The target is the S1 motif domain of small ribosomal subunit protein bS1 from Streptococcus pneumoniae.

Target sequence: GDVVTGKVARITSFGAFIDLGGVDGLVHLTELSHERNVSPKSVVTVGEEIEVKILDLNEEEGRVSLSLK

Starting minibinder sequence: QILALYEALSPEERRLHITFLYKVHRYAQRRGIGEEFTASVSAEELYRFFQSLSPREKRRIPRMSDEELARRLFAWLEENR

A model of the two together, with the target as the first chain:
Amino acid sequence: GDVVTGKVARITSFGAFIDLGGVDGLVHLTELSHERNVSPKSVVTVGEEIEVKILDLNEEEGRVSLSLK
Amino acid sequence: QILALYEALSPEERRLHITFLYKVHRYAQRRGIGEEFTASVSAEELYRFFQSLSPREKRRIPRMSDEELARRLFAWLEENR
């Protein structure tokens, strides 16, 4: 549940990848907004610094799941 | 539409699907094809591939290498496009 700041690195149809300082995290489409039917491009912009909540860390896989909710 | 499909996944399947998305994207980034991959492979296609896997195959995703998983995806895309 910790909140960290990262930089939007890439926007995809399934969400957005956030650069956290050497590791990327993923904000999945289901975690982008409380509003339904919003596109990822309407919520974030590449290069934008945003605060995200960490939902899951998997150190073995180097995988970080994030939320904007 | 795709959002509703994601929301219908069980918590376990959702975690596995997100793991899958992360791993194939990471592979594409490391190969220098991340922009092309993002532009050419839709969320719907990624979902269809994931759902073509048996429950046992889905559970193996975290233990597969990024490359192996991506190779399976690309082979599937060749056959299903």

All the structures and binding changes described here are a computer model's predictions, not experimental observations.

What happens in round 1, when the binder's tyrosine 6 changes to phenylalanine and its glutamine 29 to aspartate? Tyr6 rests against the target's His28, Leu29 and Thr30, while Gln29 hydrogen-bonds to the target's Arg10.

The variant performs about the same in silico, so the starting sequence remains the working design. Phe6 keeps contact with the target's His28 and Thr30. Asp29 forms a salt bridge with Arg10 but also sits near the target's negative Asp24. Attraction and repulsion may cancel, although the two mutations cannot be judged separately.

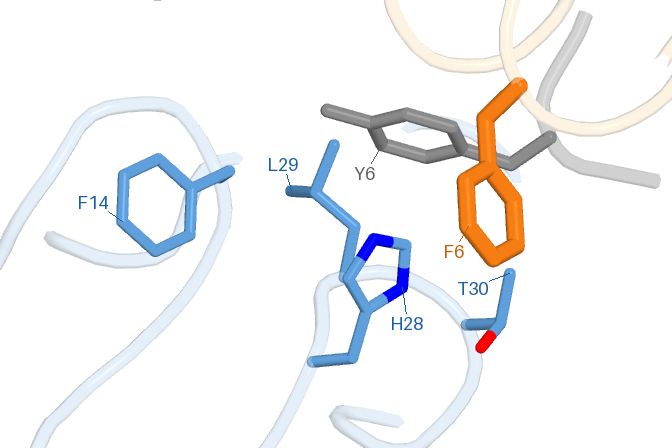
Tyrosine 6 to phenylalanine, with the old side chain in gray, the new one in orange, and target residues Phe14, His28, Leu29 and Thr30 in blue. Each close-up shows one of several predicted models, with close polar atoms joined by dashes; only those that persist from model to model count as bonds in the text.

How does the binder fare in round 2, with leucine 21 changed to valine and alanine 43 to asparagine? Both original residues touch the target's Phe14, and Ala43 also lies against the target's Ser13, hydrogen-bonding to it through its own backbone.

It is a far poorer predicted binder, and the model cannot place it reliably on the target. Shortening one side chain while enlarging another may spoil the fit around Phe14, but either mutation could be responsible.

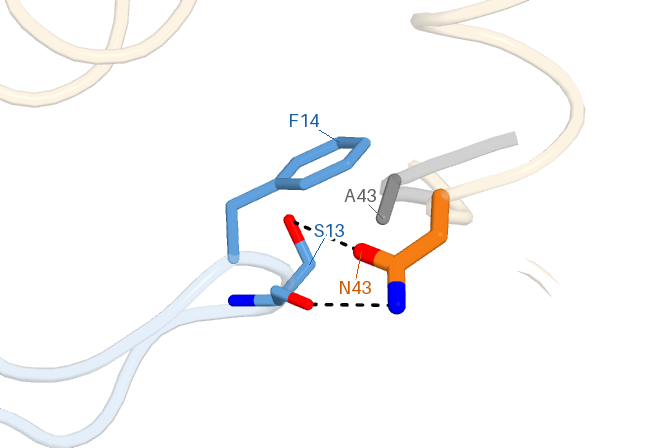
Alanine 43 to asparagine, shown with the target's Ser13 and Phe14.

What does mutating the binder's tyrosine 6 to arginine do in round 3? The tyrosine covers the target's His28, Leu29 and Thr30.

This variant underperforms in silico and yields no dependable bound arrangement. Since phenylalanine is tolerated in round 1, the patch probably suits an aromatic ring better than a flexible, charged chain.

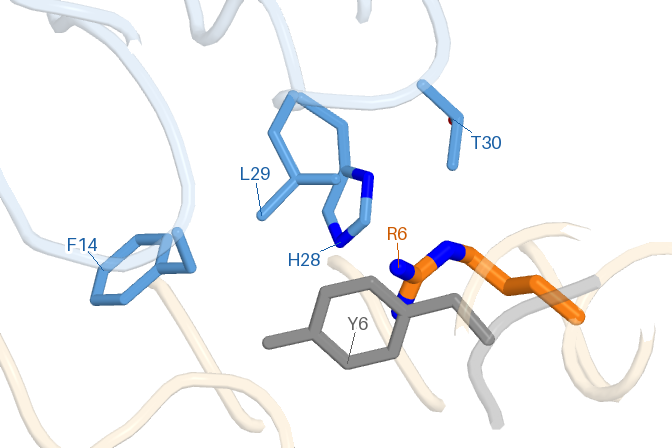
Tyrosine 6 to arginine, with the target's Phe14, His28, Leu29 and Thr30.

What follows in round 4 from changing leucine 3 to glutamine? This leucine, in the binder's first helix, touches the target's Leu29, Thr30 and Arg36.

The result is a better predicted binder, which becomes the working design. Gln3 still lies against Thr30 and Arg36 and adds a hydrogen bond to the backbone of the target's Asn37. Its amide plausibly suits these largely polar loops, offering a bond that leucine's side chain cannot make. Elsewhere, the binder's Gln29 settles against the target's Arg10, and the binder's Tyr22 trades a hydrogen bond to the target backbone at Gly62 for one at Val64.

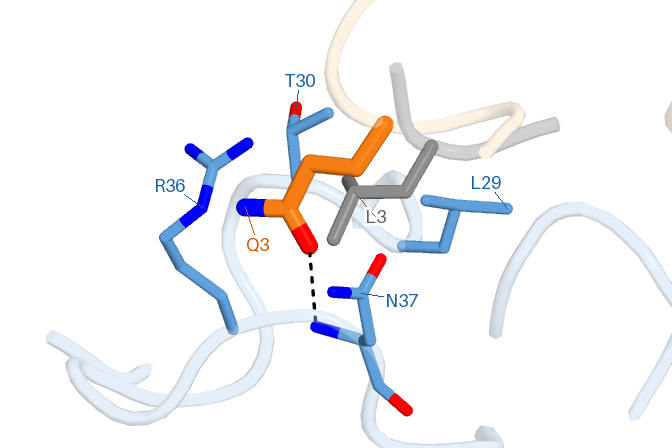
Leucine 3 to glutamine, with the target's Leu29, Thr30, Arg36 and Asn37.

In round 5, what is the effect of proline 62 to asparagine? The proline sits in the binder's fifth helix and only grazes the target's Glu61.

Predicted binding is essentially unchanged, and the working design keeps its proline. Asn62 brushes the target's Glu61 and Arg63, probably too lightly to matter.

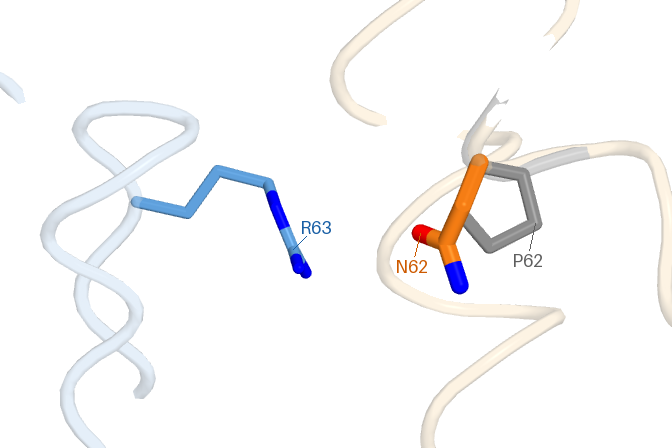
Proline 62 to asparagine, shown with the target's Arg63.

How does round 6 turn out, with histidine 25 mutated to isoleucine? From the binder's second helix, His25 leans on the target's Arg10 and Phe17.

The isoleucine version is a poorer predicted binder. Ile25 keeps Phe17 but loses Arg10, and the binder's Gln29 also stops resting on that arginine. A purely hydrocarbon side chain seems to serve the aromatic part of this site while neglecting the charged part.

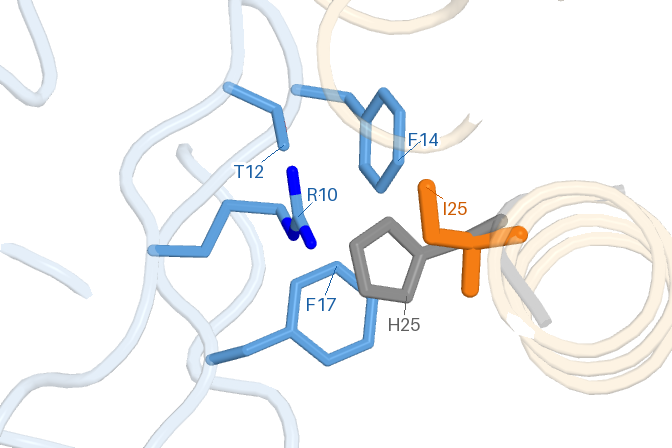
Histidine 25 to isoleucine, with the target's Arg10, Thr12, Phe14 and Phe17.

What comes of round 7, which pairs leucine 21 to phenylalanine with histidine 25 to threonine? The binder's Leu21 contacts the target's Phe14, and its His25 contacts the target's Arg10 and Phe17.

The pair underperforms severely in silico, leaving no trustworthy picture of the complex. A ring at position 21 might crowd Phe14, and threonine might be too short to replace histidine's contacts, but the effects cannot be separated.

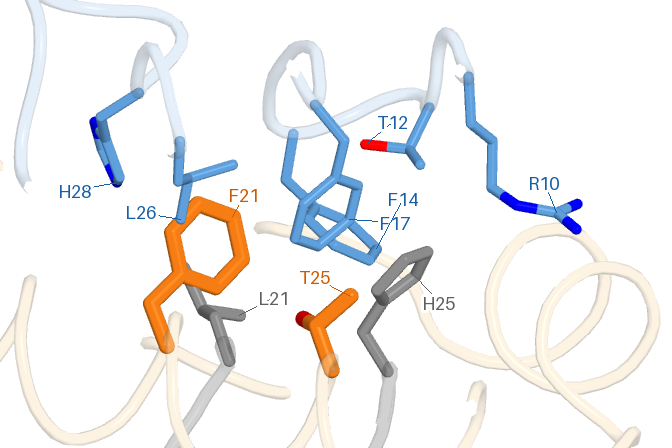
Leucine 21 to phenylalanine and histidine 25 to threonine, with target residues including Arg10, Phe14 and Phe17.

What if the binder's glutamine 3 changes to serine, as in round 8? Gln3 touches the target's Thr30 and Arg36 and hydrogen-bonds to the target backbone at Asn37.

Serine makes for a poorer predicted binder, so glutamine stays. Ser3 retains only the Arg36 contact, and the salt bridge between the binder's Glu7 and that arginine disappears. Polarity alone appears insufficient here: the side chain probably also needs glutamine's reach.

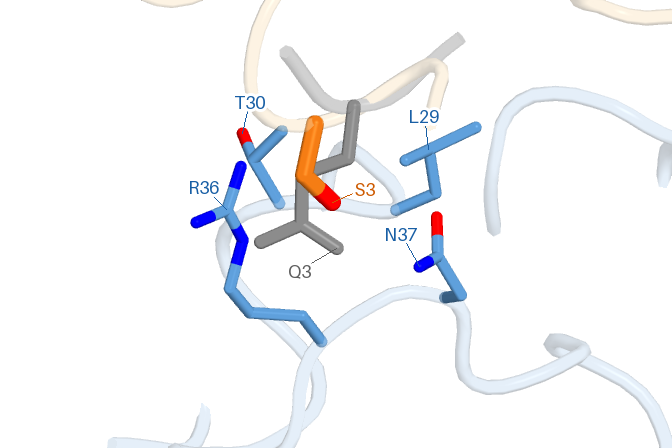
Glutamine 3 to serine, with the target's Leu29, Thr30, Arg36 and Asn37.

Where does round 9 lead, with the binder's glutamine 29 changed to arginine? In the working design, Gln29 rests on the target's Arg10.

It leads to a much poorer predicted binder. Arg29 forms a salt bridge with the target's Asp24, but it also brings positive charge close to Arg10, and that repulsion likely outweighs the new pairing. The binder's Tyr22 also shifts its hydrogen bond from the target's Val64 back to Gly62.

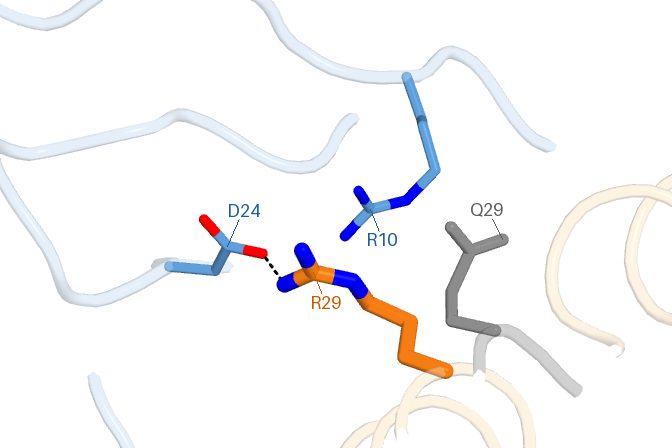
Glutamine 29 to arginine, shown with the target's Arg10 and Asp24.

How does threonine 19 to aspartate affect the binder in round 10? Thr19, in its second helix, hydrogen-bonds to the target's Arg63.

The mutant underperforms the working design in silico, even though Asp19 lies against that arginine and forms a salt bridge with it. The contacts do not explain the loss. One possibility is that stripping water from the carboxylate costs more than the bridge returns.

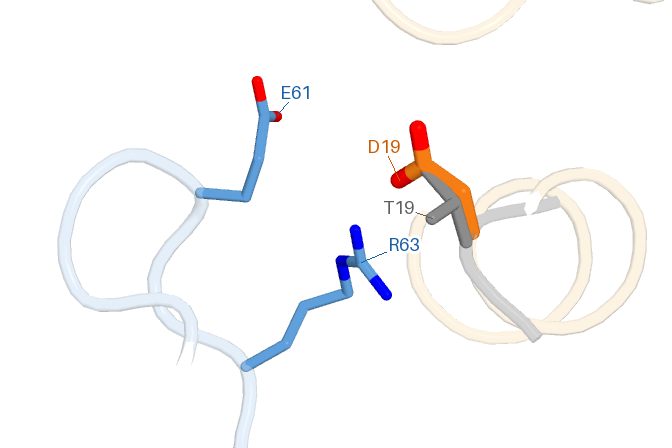
Threonine 19 to aspartate, with the target's Glu61 and Arg63.

What does round 11 show for glutamine 29 to lysine, which replaces the binder amide lying against the target's Arg10?

Lysine gives a poorer predicted binder. Lys29 forms a salt bridge with the target's Asp24, and the binder's His25 gains a hydrogen bond to the same aspartate, but position 29 no longer touches Arg10. Together with round 9, this suggests that a compatible contact with Arg10 is worth more than a positive charge paired with Asp24.

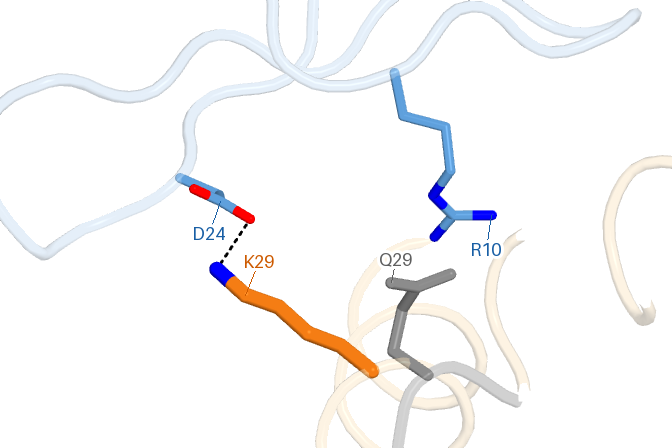
Glutamine 29 to lysine, shown with the target's Arg10 and Asp24.

What happens when round 12 mutates glutamate 7 to leucine? Glu7, in the binder's first helix, makes a salt bridge with the target's Arg36.

In silico, the variant underperforms by a wide margin. Leu7 touches the target's Thr30, but the bridge is gone. Farther away, the binder's Ile18 and Gln29 lose contact with the target's His28 and Arg10, respectively. The charge pair may therefore help to position the binder as a whole.

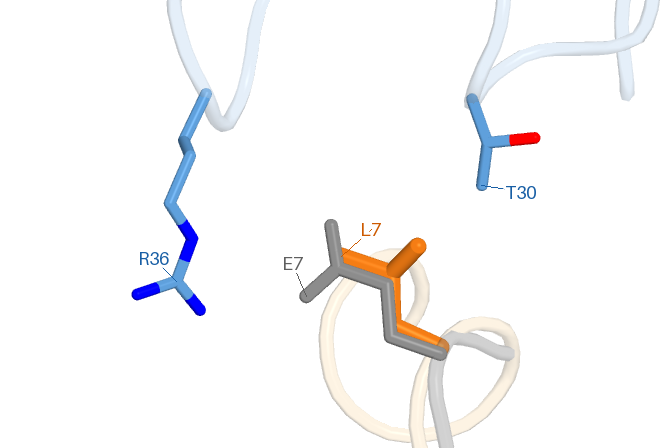
Glutamate 7 to leucine, with the target's Thr30 and Arg36.

How does the binder respond in round 13 to isoleucine 2 to arginine? Ile2 makes only glancing contact with the target's Leu29.

It becomes a far poorer predicted binder, with no reliable placement on the target. So faint an original contact does not account for this. Arginine might disturb the binder's own packing or put charge in an unfavorable spot.

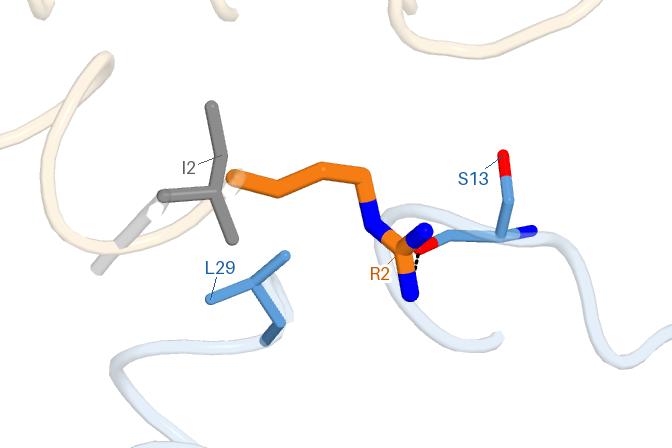
Isoleucine 2 to arginine, shown with the target's Ser13 and Leu29.

What is the outcome of threonine 38 to arginine in round 14? Thr38, in the binder's third helix, sits against the target's Thr12.

This mutant underperforms heavily in silico, and its bound structure is too uncertain to interpret. Arginine may be too bulky for the space beside Thr12, or it may be repelled by the target's nearby Arg10.

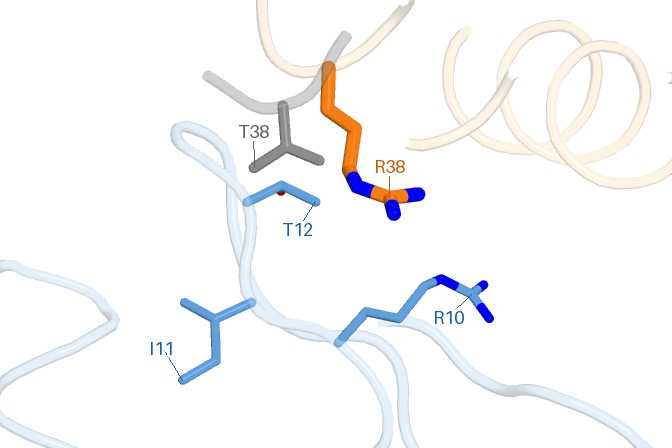
Threonine 38 to arginine, with the target's Arg10, Ile11 and Thr12.

What does round 15 bring, with the binder's histidine 25 changed to aspartate? The histidine touches the target's Arg10 and Phe17.

The aspartate variant outperforms the working design in silico and takes its place. Asp25 forms a salt bridge with Arg10 while preserving the Phe17 contact. Isoleucine at this position also keeps Phe17 but loses Arg10, so the gain most likely comes from matching the arginine's charge.

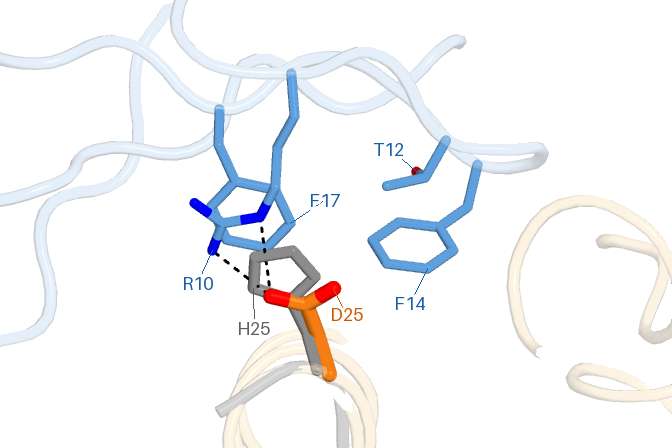
Histidine 25 to aspartate, with the target's Arg10, Thr12, Phe14 and Phe17.

How do tyrosine 22 to asparagine and threonine 38 to asparagine fare together in round 16? At this stage the binder's Tyr22 touches the target's Phe17, Gly25, Leu26 and Arg63 and hydrogen-bonds to the target backbone at Val64. The binder's Thr38 rests on the target's Thr12.

Together they give a better predicted binder, and both enter the working design. Asn22 lies against the target's Arg63 and hydrogen-bonds to it through both side chain and backbone, while Asn38 keeps the Thr12 contact. That same arginine gains a salt bridge with the binder's Asp25, loses its hydrogen bond with the binder's Thr19, and comes near the binder's positive Arg26. In the binder's first helix, Ile2 settles onto the target's Leu29 and Gln3 leaves the target's Thr30. Removing the large ring may let polar groups gather around the target's Arg63, but neither mutation is tested alone, so neither can take the credit.

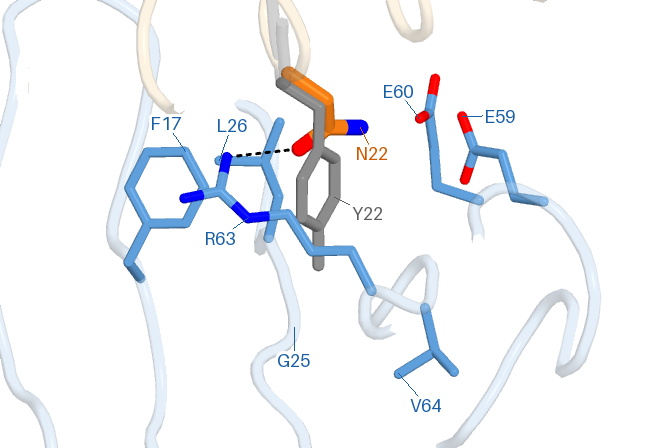
Tyrosine 22 to asparagine, with target residues including Phe17, Leu26, Arg63 and Val64.

In round 17, what results from glutamine 29 to tyrosine, at the binder position that leans on the target's Arg10?

The tyrosine version underperforms in silico. Tyr29 still touches Arg10, so the contacts offer no clear explanation, though its large ring may fit the site less comfortably.

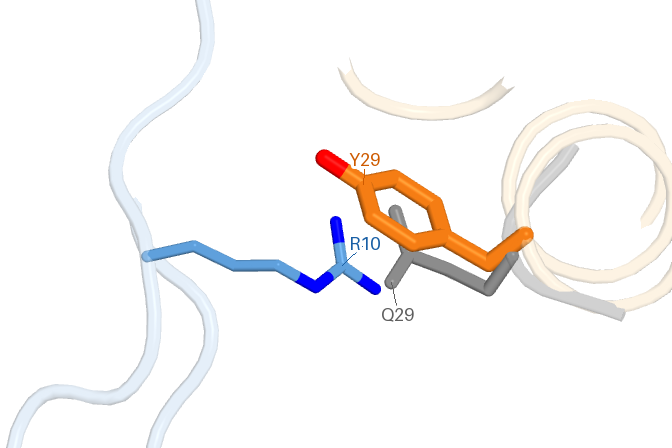
Glutamine 29 to tyrosine, shown with the target's Arg10.

What about glutamine 29 to histidine in round 18? The binder residue being replaced is again the amide resting on the target's Arg10.

Histidine outperforms glutamine in silico and joins the working design. His29 maintains the Arg10 contact. Elsewhere, the binder's Gln3 picks up the target's Leu29 and Thr30, while the binder's Ile2 leaves Leu29. The target's Arg63 loses its packing and backbone hydrogen bond with the binder's Asn22 and now lies near the binder's positive Arg15. These mixed shifts point to no single cause, but a compact, polar and mostly uncharged ring may sit against Arg10 better than either the amide or the larger tyrosine.

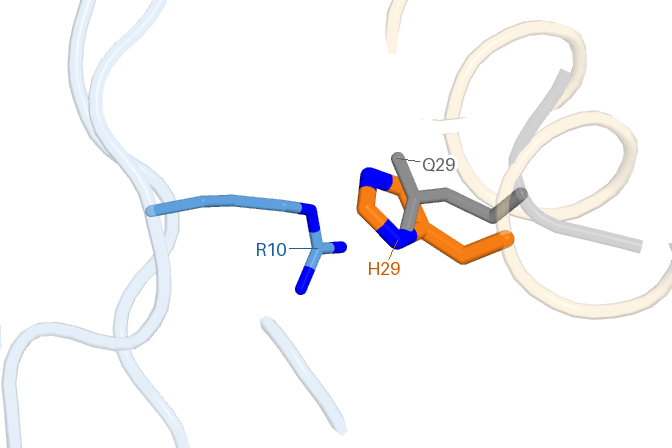
Glutamine 29 to histidine, shown with the target's Arg10.

What does glutamine 1 to serine do in round 19? Gln1, at the binder's amino terminus, just brushes the target's Asn37.

The two versions are about level in silico, and the working design keeps glutamine. Ser1 makes similarly faint contact with Asn37, which suggests that neither side chain contributes much.

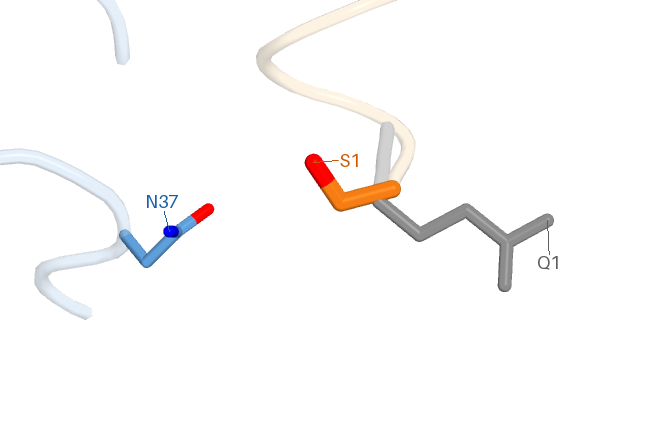
Glutamine 1 to serine, shown with the target's Asn37.

The best design overall is the working design from round 18, a far better predicted binder than the start, with a confidently modelled interface. It carries leucine 3 to glutamine, tyrosine 22 to asparagine, histidine 25 to aspartate, glutamine 29 to histidine and threonine 38 to asparagine.

Final sequence: QIQALYEALSPEERRLHITFLNKVDRYAHRRGIGEEFNASVSAEELYRFFQSLSPREKRRIPRMSDEELARRLFAWLEENR

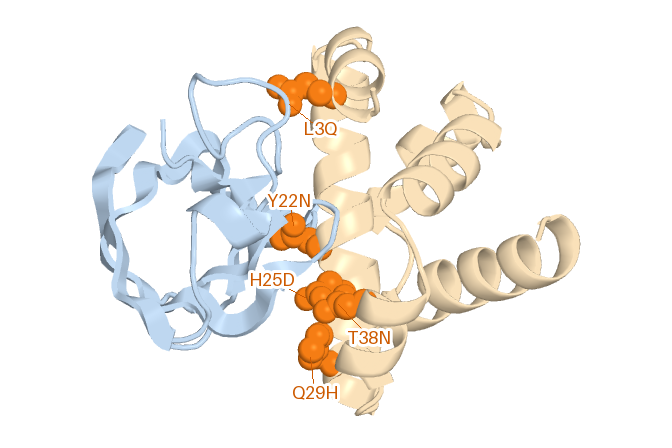
The whole final complex, with the target in pale blue, the binder in pale orange, and the side chains that differ from the start as orange spheres.

The predictions favor a binder that gives the target's arginines suitable partners. For the target's Arg10, that means aspartate at binder position 25, which also touches the target's Phe17, and histidine at position 29. For the target's Arg36, it means glutamate at position 7, beside a glutamine at position 3 long enough to reach the target backbone at Asn37. Near the target's Arg63, the favored design uses the neutral polar residues Thr19 and Asn22. Their bonds vary between models, but in the final complex Thr19 bonds to that arginine and Asn22 to the target backbone at Val64. Asn22 is supported only in combination with the binder's Asn38, which rests on the target's Thr12.

The predictions also favor preserving the packing between these polar sites. An aromatic ring at binder position 6 covers the target's His28 to Thr30, and the binder's Leu21, Ala43 and Leu46 surround the target's Phe14. The final model also has the binder's Ile18 against the target's Leu26 and His28, and the binder's own Arg63 paired with the target's Glu60, though neither position is tested.

The changes to avoid, according to the model, are arginine at binder positions 2, 6, 29 or 38, lysine or tyrosine at 29, serine at 3, aspartate at 19, and hydrocarbon side chains in place of the acids at 7 and 25. Resizing Leu21 also looks risky, although it is only tried alongside other mutations. A new salt bridge does not by itself ensure better predicted binding: the one favored at position 25 adds a complementary charge while keeping the packing already in place.